The target was a winged helix-turn-helix transcriptional regulator from Archaea.

Target sequence: MKSHSVKRGENRDREILKYLAEQDWPVTTEMVAEKLGVSWNTAQTRLYKLMAEGKVRGRRVGRQNQWILSKNAKVDI

Starting nanobody, numbered sequentially along the chain: EVQLVESGGGLVQPGGSLRLSCAASGFTSDNALMSWVRQAPGKGLEWVSYIVVPSGFTNYADSVKGRFTISRDNSKNTLYLQMNSLRAEDTASYYCARYDFGEVPEPVWGQGTLVTVSS

Folding the sequences together gives this model.
């Protein structure tokens, strides 16, 4: 069985993917942090992990990163 | 034209070490996320580690934290994964992947290198 911190991170990952699936437009790391009730660093760390897994795509726009689901990211949604 | 080539896999005993390499060529951007992802036989993909370029920010899956180290040699365009204290459950094909942050990026994947940890 996974530790509490690993399980919490995986739950946050699923919540991020669900949130992005509900949006018609790219969202910022700040919007993800607000939606999940977590710090910016926590949201950014999870978004980088999801990007590394190929589940989200990100690009830098000005001083912010913007995020959308990858076209092949719907494994658990 | 763009290419990632992994190497360094092999057969190793539990508790042993290996260093994987991922040689990158053909990329024009230096603003990227690079990662190691593994796939155990008959299983899905499992993220292992990433490094953000150029900042050098890193992160690790809990299952490998403290045992694996991701690093990059800027002068050789090479990503590394140092794997210490290897366990049977680390047996997998290890893939290197790169996301460029320029335009809407598609990931580039290498072919994989097999690591077998067996007594």
């Amino acid at each position: 069985m996974k530790s509490h911190s690993v399980k919490r991170g995986e739950n946050r990952d699923r919540e991020i993917l669900k949130y992005l699936a509900e949006q018609d437009w790219p969202v910022t790391t700040e919007m993800v942090a607000e939606k999940l009730g977590v710090s910016w660093n926590t949201a950014q760390t999870r978004l980088y992990k999801l990007m590394a897994e190929g589940k989200v795509r990100g690009r830098r726009v000005g001083r912010q990163n913007q995020w959308i689901l990858s076209k092949n990211a719907k494994v658990d949604i | 034209e763009v290419q990632l080539v992994e190497s360094g896999g092999g057969l190793v005993q539990p508790g042993g070490s290996l260093r994987l390499s991922c040689a990158a060529s053909g990329f024009t951007s230096d603003n990227a996320l690079m990662s190691w992802v593994r796939q155990a036989p008959g299983k899905g993909l499992e993220w292992v580690s990433y490094i953000v370029v150029p900042s050098g920010f890193t992160n690790y899956a809990d299952s490998v934290k403290g045992r694996f180290t991701i690093s990059r040699d800027n002068s050789k365009n090479t990503l590394y994964l140092q794997m210490n204290s290897l366990r049977a459950e680390d047996t997998a094909s290890y893939y290197c992947a790169r996301y460029d942050f320029g335009e809407v990026p598609e990931p580039v994947w290498g072919q994989g290198t097999l690591v077998t940890v067996s007594s």

All structures and binding outcomes here were computed, and none was tested by experiment.

## Mutant 1

With isoleucine in place of Leu33, leucine in place of Asn59 and tryptophan in place of Tyr99, the binder's predicted hold was weaker than that of the starting template. Leu33 in CDR1 had rested on target Tyr48 and Ala52, Asn59 in CDR2 had grazed Thr45, and Tyr99 in CDR3 had hydrogen-bonded to the Met51 backbone. The mutant could not be placed reliably, leaving its contacts unknown.

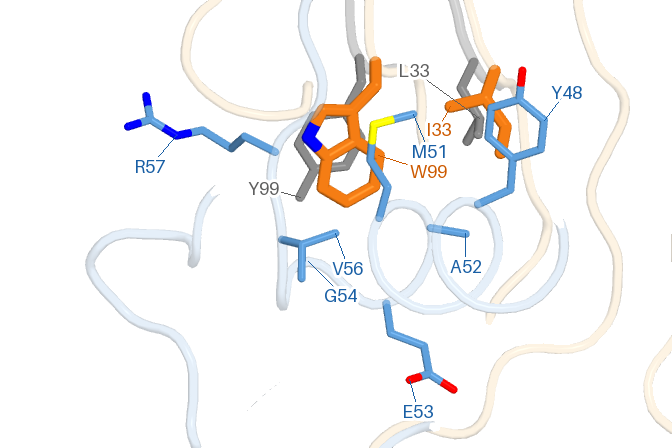
Tryptophan in place of Tyr99 and isoleucine in place of Leu33 near target Tyr48, Met51 and Ala52, with old side chains gray, new ones orange and target residues blue. Dashes in these pictures mark polar contacts in a single prediction; the description keeps to bonds found in a majority of the models.

## Mutant 2

Predicted binding was weaker with phenylalanine in place of Leu33, tyrosine in place of Phe57 and leucine in place of Pro105. Leu33 and CDR2's Phe57 had both contacted target Tyr48, while CDR3's Pro105 had brushed Arg57 and Gly58. Added bulk may have crowded Tyr48, but no dependable pose emerged to show it.

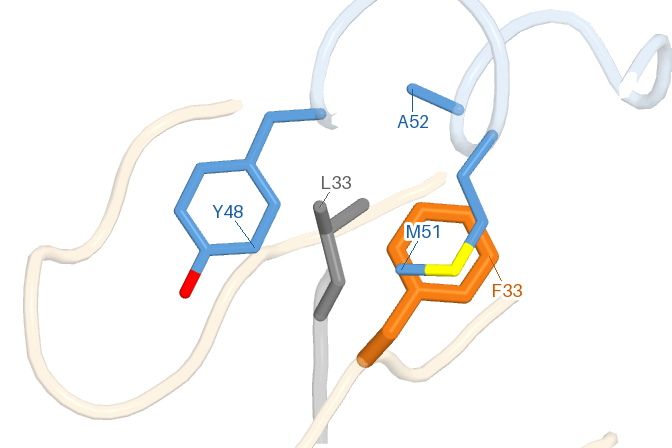
Phenylalanine in place of Leu33, beside target Tyr48, Met51 and Ala52.

## Mutant 3

Against the template, the computed outcome for leucine in place of Tyr50 was a loss. This CDR2 tyrosine had hydrogen-bonded to the backbone of target Thr45 and lain against Tyr48, Lys49 and Ala52. The mutant's placement was uncertain. Leucine lacks both ring and hydroxyl, which this particular template may have needed.

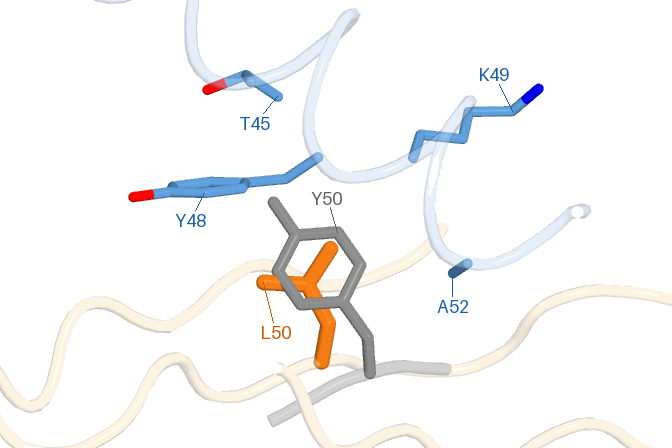
Leucine in place of Tyr50, beside target Thr45, Tyr48, Lys49 and Ala52.

## Mutant 4

Introduced together, phenylalanine in place of Ser35, leucine in place of Tyr50 and tryptophan in place of Phe57 were a predicted setback. Ser35 in CDR1 had only skimmed target Ala52, and Phe57 had met Tyr48. The larger aromatics did not rescue the leucine change, and no trustworthy pose showed why.

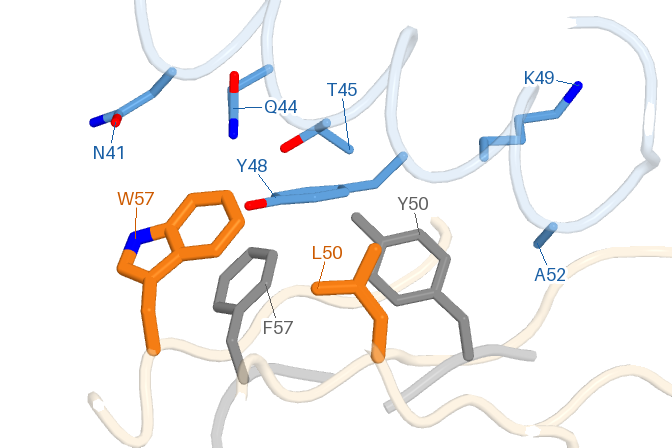
Leucine in place of Tyr50 and tryptophan in place of Phe57, near target Thr45 and Tyr48.

## Mutant 5

According to the prediction, the mutant with leucine in place of Tyr99 bound worse than the template. Tyrosine had contacted target Met51 and Ala52, and leucine's side chain could not reproduce its hydrogen bond to the Met51 backbone. That bond perhaps mattered in this version of CDR3, though the new contacts were unresolved.

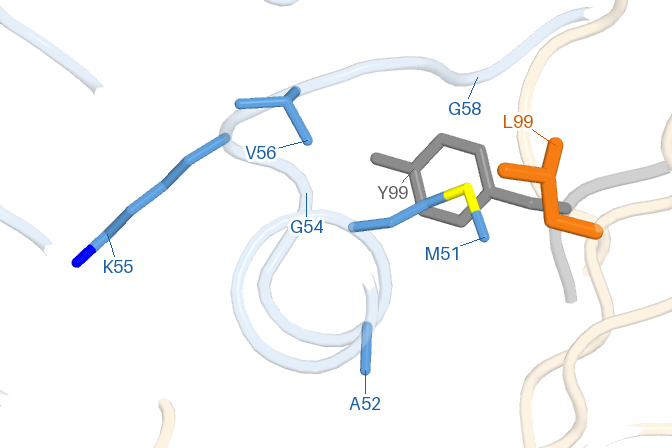
Leucine in place of Tyr99, near target Met51 and Ala52.

## Mutant 6

With tyrosine in place of Leu33, isoleucine in place of Tyr50 and histidine in place of Tyr99, the binder's modelled hold was weaker. All three original residues had met the target helix at Ala52, and both tyrosines had hydrogen-bonded to that helix's backbone. No reliable pose emerged, and the three effects could not be separated.

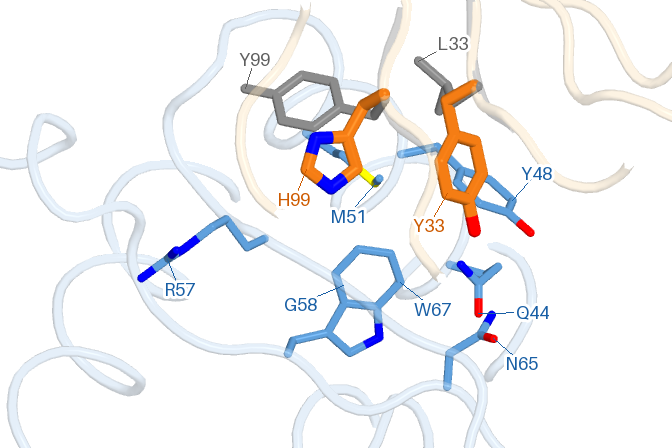
Histidine in place of Tyr99 and tyrosine in place of Leu33, overlaid on the template's pose near target Tyr48 and Met51.

## Mutant 7

Predicted binding with threonine in place of Leu33 was weaker. Leucine had offered a nonpolar surface to target Tyr48 and Ala52. The shorter, more polar threonine probably covered that patch less well, although its position could not be established.

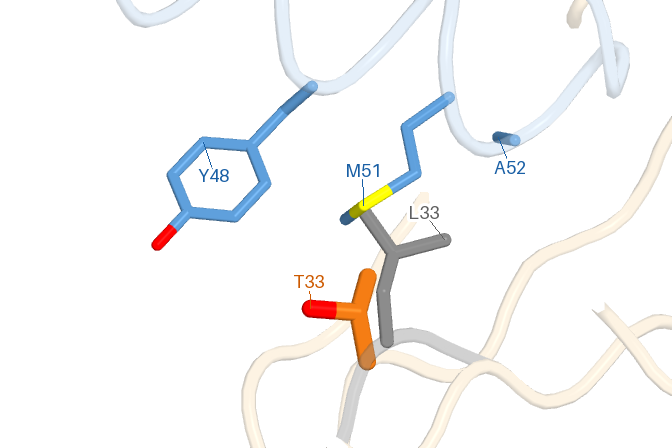
Threonine in place of Leu33, beside target Tyr48, Met51 and Ala52.

## Mutant 8

The computed outcome for leucine in place of Phe57, leucine in place of Phe101 and glutamate in place of Val104 was a loss against the template. Both rings had contacted target Tyr48, with CDR3's Phe101 also reaching Met51 and Gly58. Glutamate might have paired with target Arg57, valine's former neighbor, but no credible pose supported this.

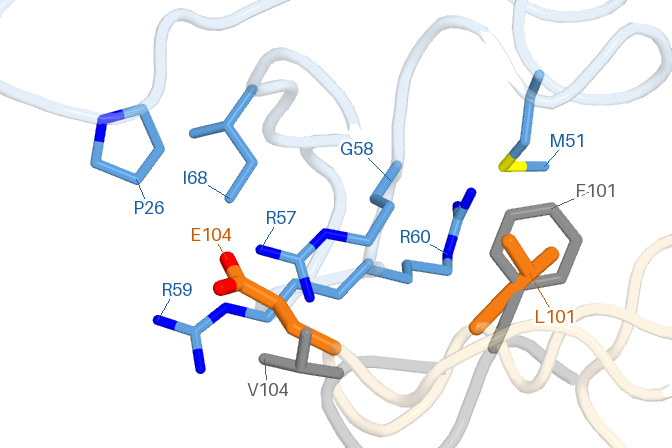
Leucine in place of Phe101 and glutamate in place of Val104, near target Met51, Arg57 and Gly58.

## Mutant 9

Introduced into CDR3, asparagine in place of Tyr99, serine in place of Gly102 and phenylalanine in place of Val104 were a large predicted improvement. This mutant became the template.

Valine had contacted only target Arg57. Phe104 spread across Pro26, Arg57, Gly58, Arg59, Gln66, Trp67 and Ile68, and its backbone hydrogen-bonded to Arg57 and the Gly58 backbone. Asn99 kept contact with target Met51 but lost tyrosine's hydrogen bond, while Ser102 grazed Gly58. Elsewhere, binder Phe101 gained a backbone-to-backbone hydrogen bond with target Arg60, binder Glu103 gained a salt bridge with Arg59, and binder Tyr50 left Ala52.

The larger ring plausibly helped seat the loop along the target's strands, but no change was tested alone.

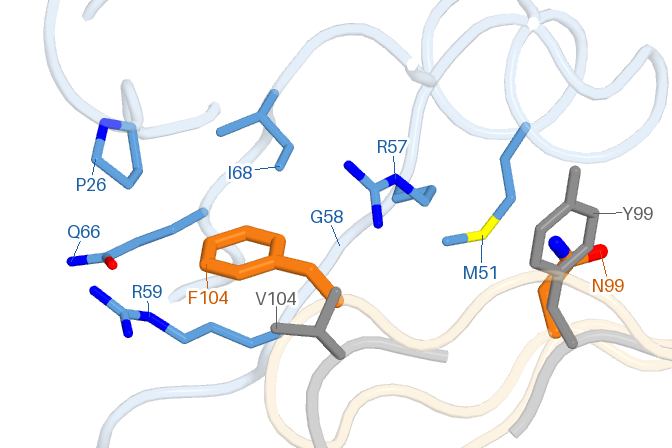
Phenylalanine in place of Val104 and asparagine in place of Tyr99, near target Pro26, Met51, Arg57 and Ile68.

## Mutant 10

The mutant with arginine in place of Leu33, aspartate in place of Asn99 and tryptophan in place of Phe101 was predicted to bind far worse than the new template. All three positions had contacted target Met51, and Phe101 had also reached Tyr48, Gly58, Arg59, Asn65 and Trp67. Charge beside methionine or an oversized ring could have been responsible; the pose was unresolved.

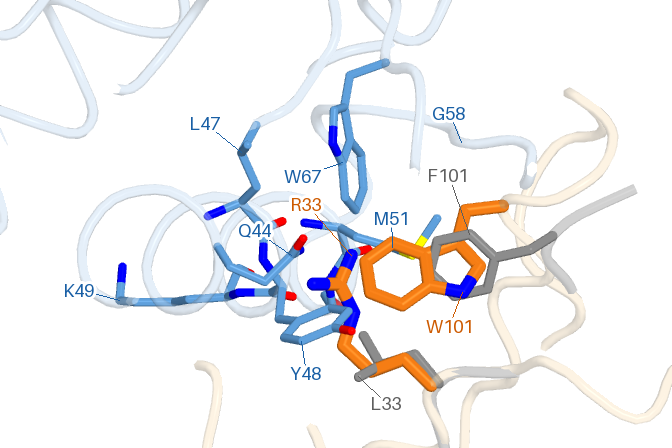
Tryptophan in place of Phe101 and arginine in place of Leu33, overlaid on the template's pose near target Tyr48, Met51 and Trp67.

## Mutant 11

With tyrosine in place of Asn99 and lysine in place of Phe101, the binder's predicted hold was far weaker. No dependable placement was found. Lysine probably suited the ring's site among target Tyr48, Met51 and Trp67 poorly, though the restored tyrosine may also have fitted the altered loop badly.

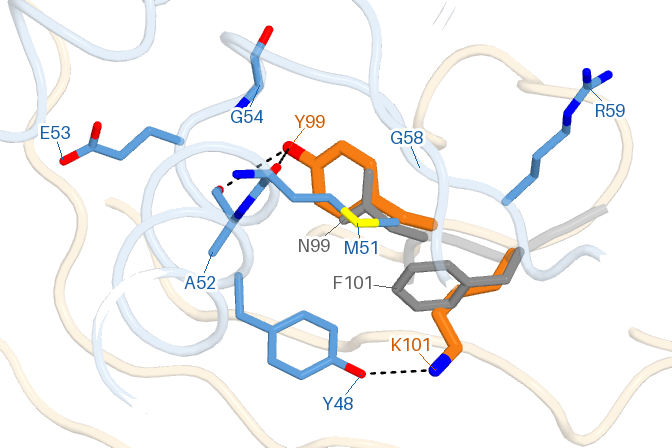
Lysine in place of Phe101 and tyrosine in place of Asn99, near target Tyr48, Met51 and Arg59.

## Mutant 12

Computed binding was far weaker with glutamate in place of Asp100 and valine in place of Phe101. Position 100 stayed peripheral, brushing target Gly58 and now Met51. Val101 contacted target Met51, Gly58, Arg59 and Arg60, but lost Tyr48, Asn65, Trp67 and the backbone hydrogen bond with Arg60. This suggested that valine was too short to fill the space between helix and strands.

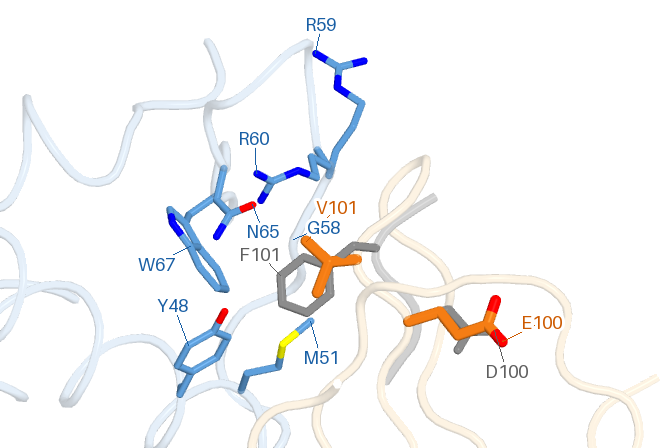
Valine in place of Phe101 and glutamate in place of Asp100, near target Tyr48, Met51, Arg60 and Trp67.

## Mutant 13

Against the template, the predicted outcome for tryptophan in place of Pro54 was a gain, and the change was carried forward. This CDR2 proline had made no lasting contact. Tryptophan reached target Tyr48 and Arg60, and binder Phe101 also settled against Arg60. A broad indole ring suits both aromatic and arginine side chains, so it probably extended the interface.

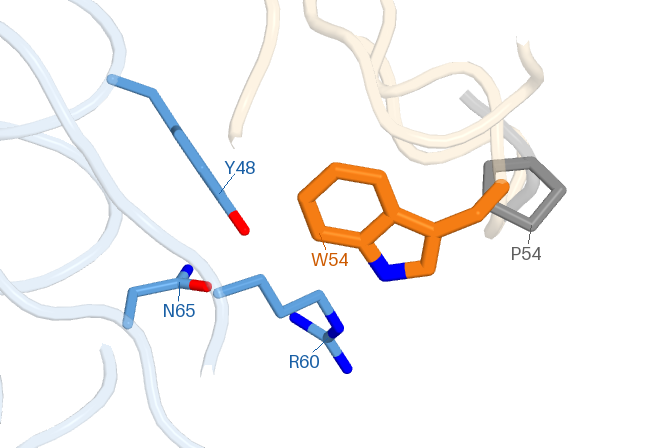
Tryptophan in place of Pro54, near target Tyr48, Arg60 and Asn65.

## Mutant 14

Introduced into this binder, leucine in place of Tyr50 and proline in place of Glu106 were a predicted improvement, and both entered the template. Leu50 gave up the hydrogen bond to target Thr45 and contact with Lys49, kept Tyr48 and gained Ala52. In CDR3, Pro106 rested against target Arg57, where glutamate had formed a salt bridge. Binder Phe57 regained target Tyr48.

The same leucine had hurt in mutant 3. The remodelled loops may have made tyrosine dispensable, or proline may have outweighed the cost by stiffening CDR3.

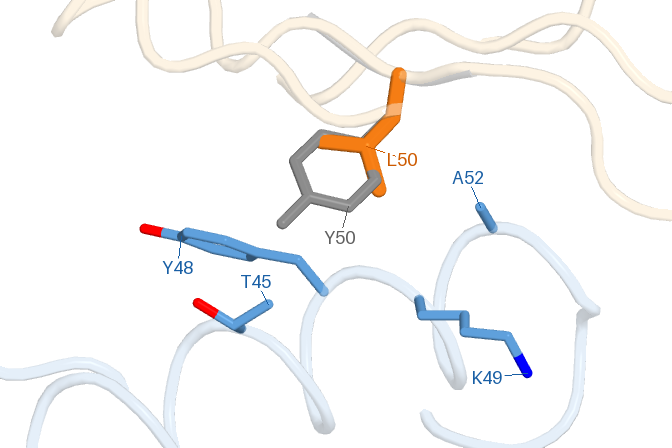
Leucine in place of Tyr50, beside target Thr45, Tyr48, Lys49 and Ala52.

## Mutant 15

According to the prediction, the mutant with histidine in place of Ser35, leucine in place of Ser102 and valine in place of Phe104 bound far worse than the template. The serines had only skimmed target Ala52 and Gly58, whereas Phe104 had covered Pro26 and the neighboring strands. Losing that ring was a likely cause, but without a reliable pose, crowding at either serine site remained possible.

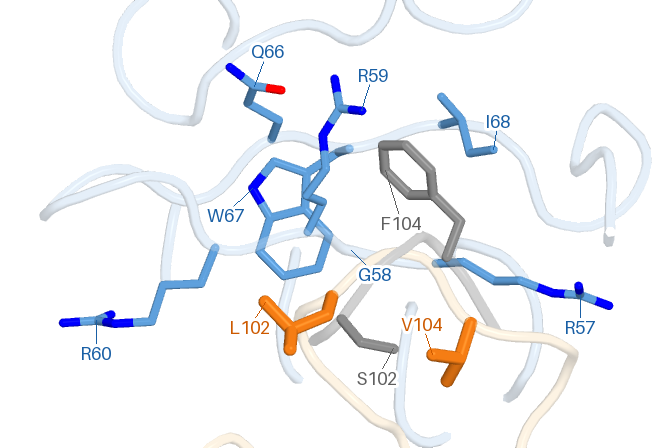
Valine in place of Phe104 and leucine in place of Ser102, overlaid on the template's pose near target Arg57, Gly58 and Ile68.

## Mutant 16

With glutamate in place of Leu33 and arginine in place of Asn99, the binder's modelled hold was far weaker. Leu33 had contacted target Tyr48, Met51 and Ala52, and Asn99 had met Met51. The new contacts were uncertain, but as in mutant 10, charges seemed ill suited to this largely nonpolar patch.

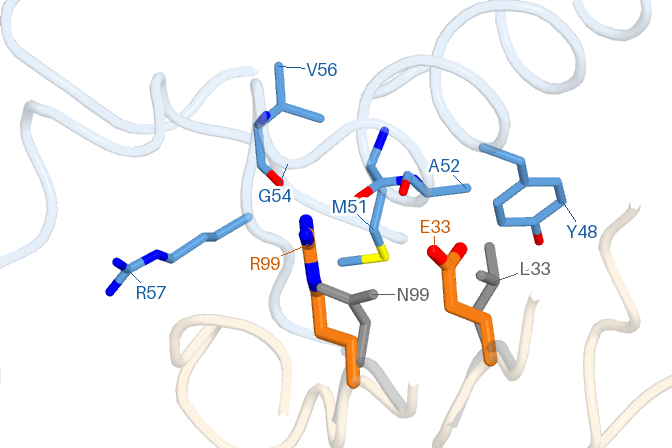
Glutamate in place of Leu33 and arginine in place of Asn99, overlaid on the template's pose near target Tyr48, Met51 and Ala52.

## Mutant 17

Predicted binding was far weaker with methionine in place of Val52 and isoleucine in place of Asn99. Val52 in CDR2 had leaned on target Tyr48, and Asn99 on Met51. The mutant could not be positioned with confidence. Both replacements were nonpolar, so methionine's length or isoleucine's branching may have fitted poorly.

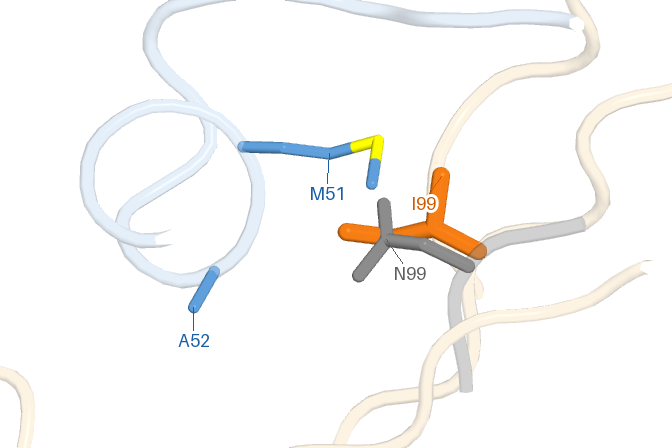
Isoleucine in place of Asn99, beside target Met51 and Ala52.

## Mutant 18

The computed outcome for asparagine in place of Glu103 and glutamate in place of Pro106 was roughly a wash, and the template was retained. Position 103 exchanged its salt bridge with target Arg59 for a hydrogen bond, while Glu106 recovered a salt bridge with target Arg57. The effects may have cancelled, or both may have been small.

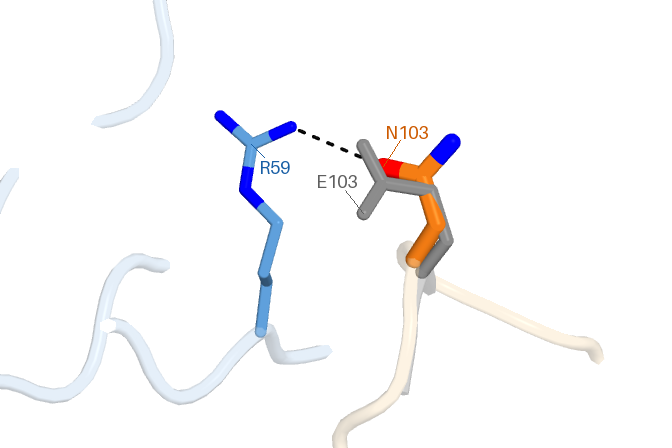
Asparagine in place of Glu103, beside target Arg59.

## Final design

Mutant 14 was the best overall, with a confidently modelled interface and far better predicted binding than the start. It carried Leu50, Trp54, Asn99, Ser102, Phe104 and Pro106.

Final sequence: EVQLVESGGGLVQPGGSLRLSCAASGFTSDNALMSWVRQAPGKGLEWVSLIVVWSGFTNYADSVKGRFTISRDNSKNTLYLQMNSLRAEDTASYYCARNDFSEFPPPVWGQGTLVTVSS

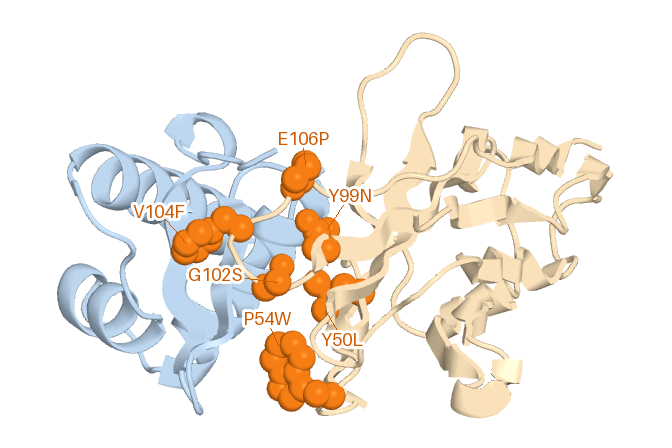
The final complex, with the target pale blue, the binder pale orange and side chains that differ from the start as orange spheres.

## What the target wanted

The predictions favored a binder covering both the target helix around Tyr48, Met51 and Ala52 and the adjoining strands. Binder Phe101 bridged these surfaces, Phe104 lay across the strands, and their backbones hydrogen-bonded to target Arg60 and Gly58, respectively. Tryptophan at binder position 54, beside target Arg60, was the only change shown to help alone.

On the helix, the favored binder side chains were nonpolar Leu33, Leu50, Val52, Phe57 and framework Trp47, with a small, neutral Asn99. Leucine at 50 succeeded only in the remodelled binder, alongside Pro106. Positions 103 and 106 were more tolerant, with a glutamate facing either target Arg59 or Arg57 faring similarly.

The predictions disfavored replacing binder Leu33 or Phe101, shrinking Phe104, and placing charge near target Met51, although most of that evidence came from combined changes.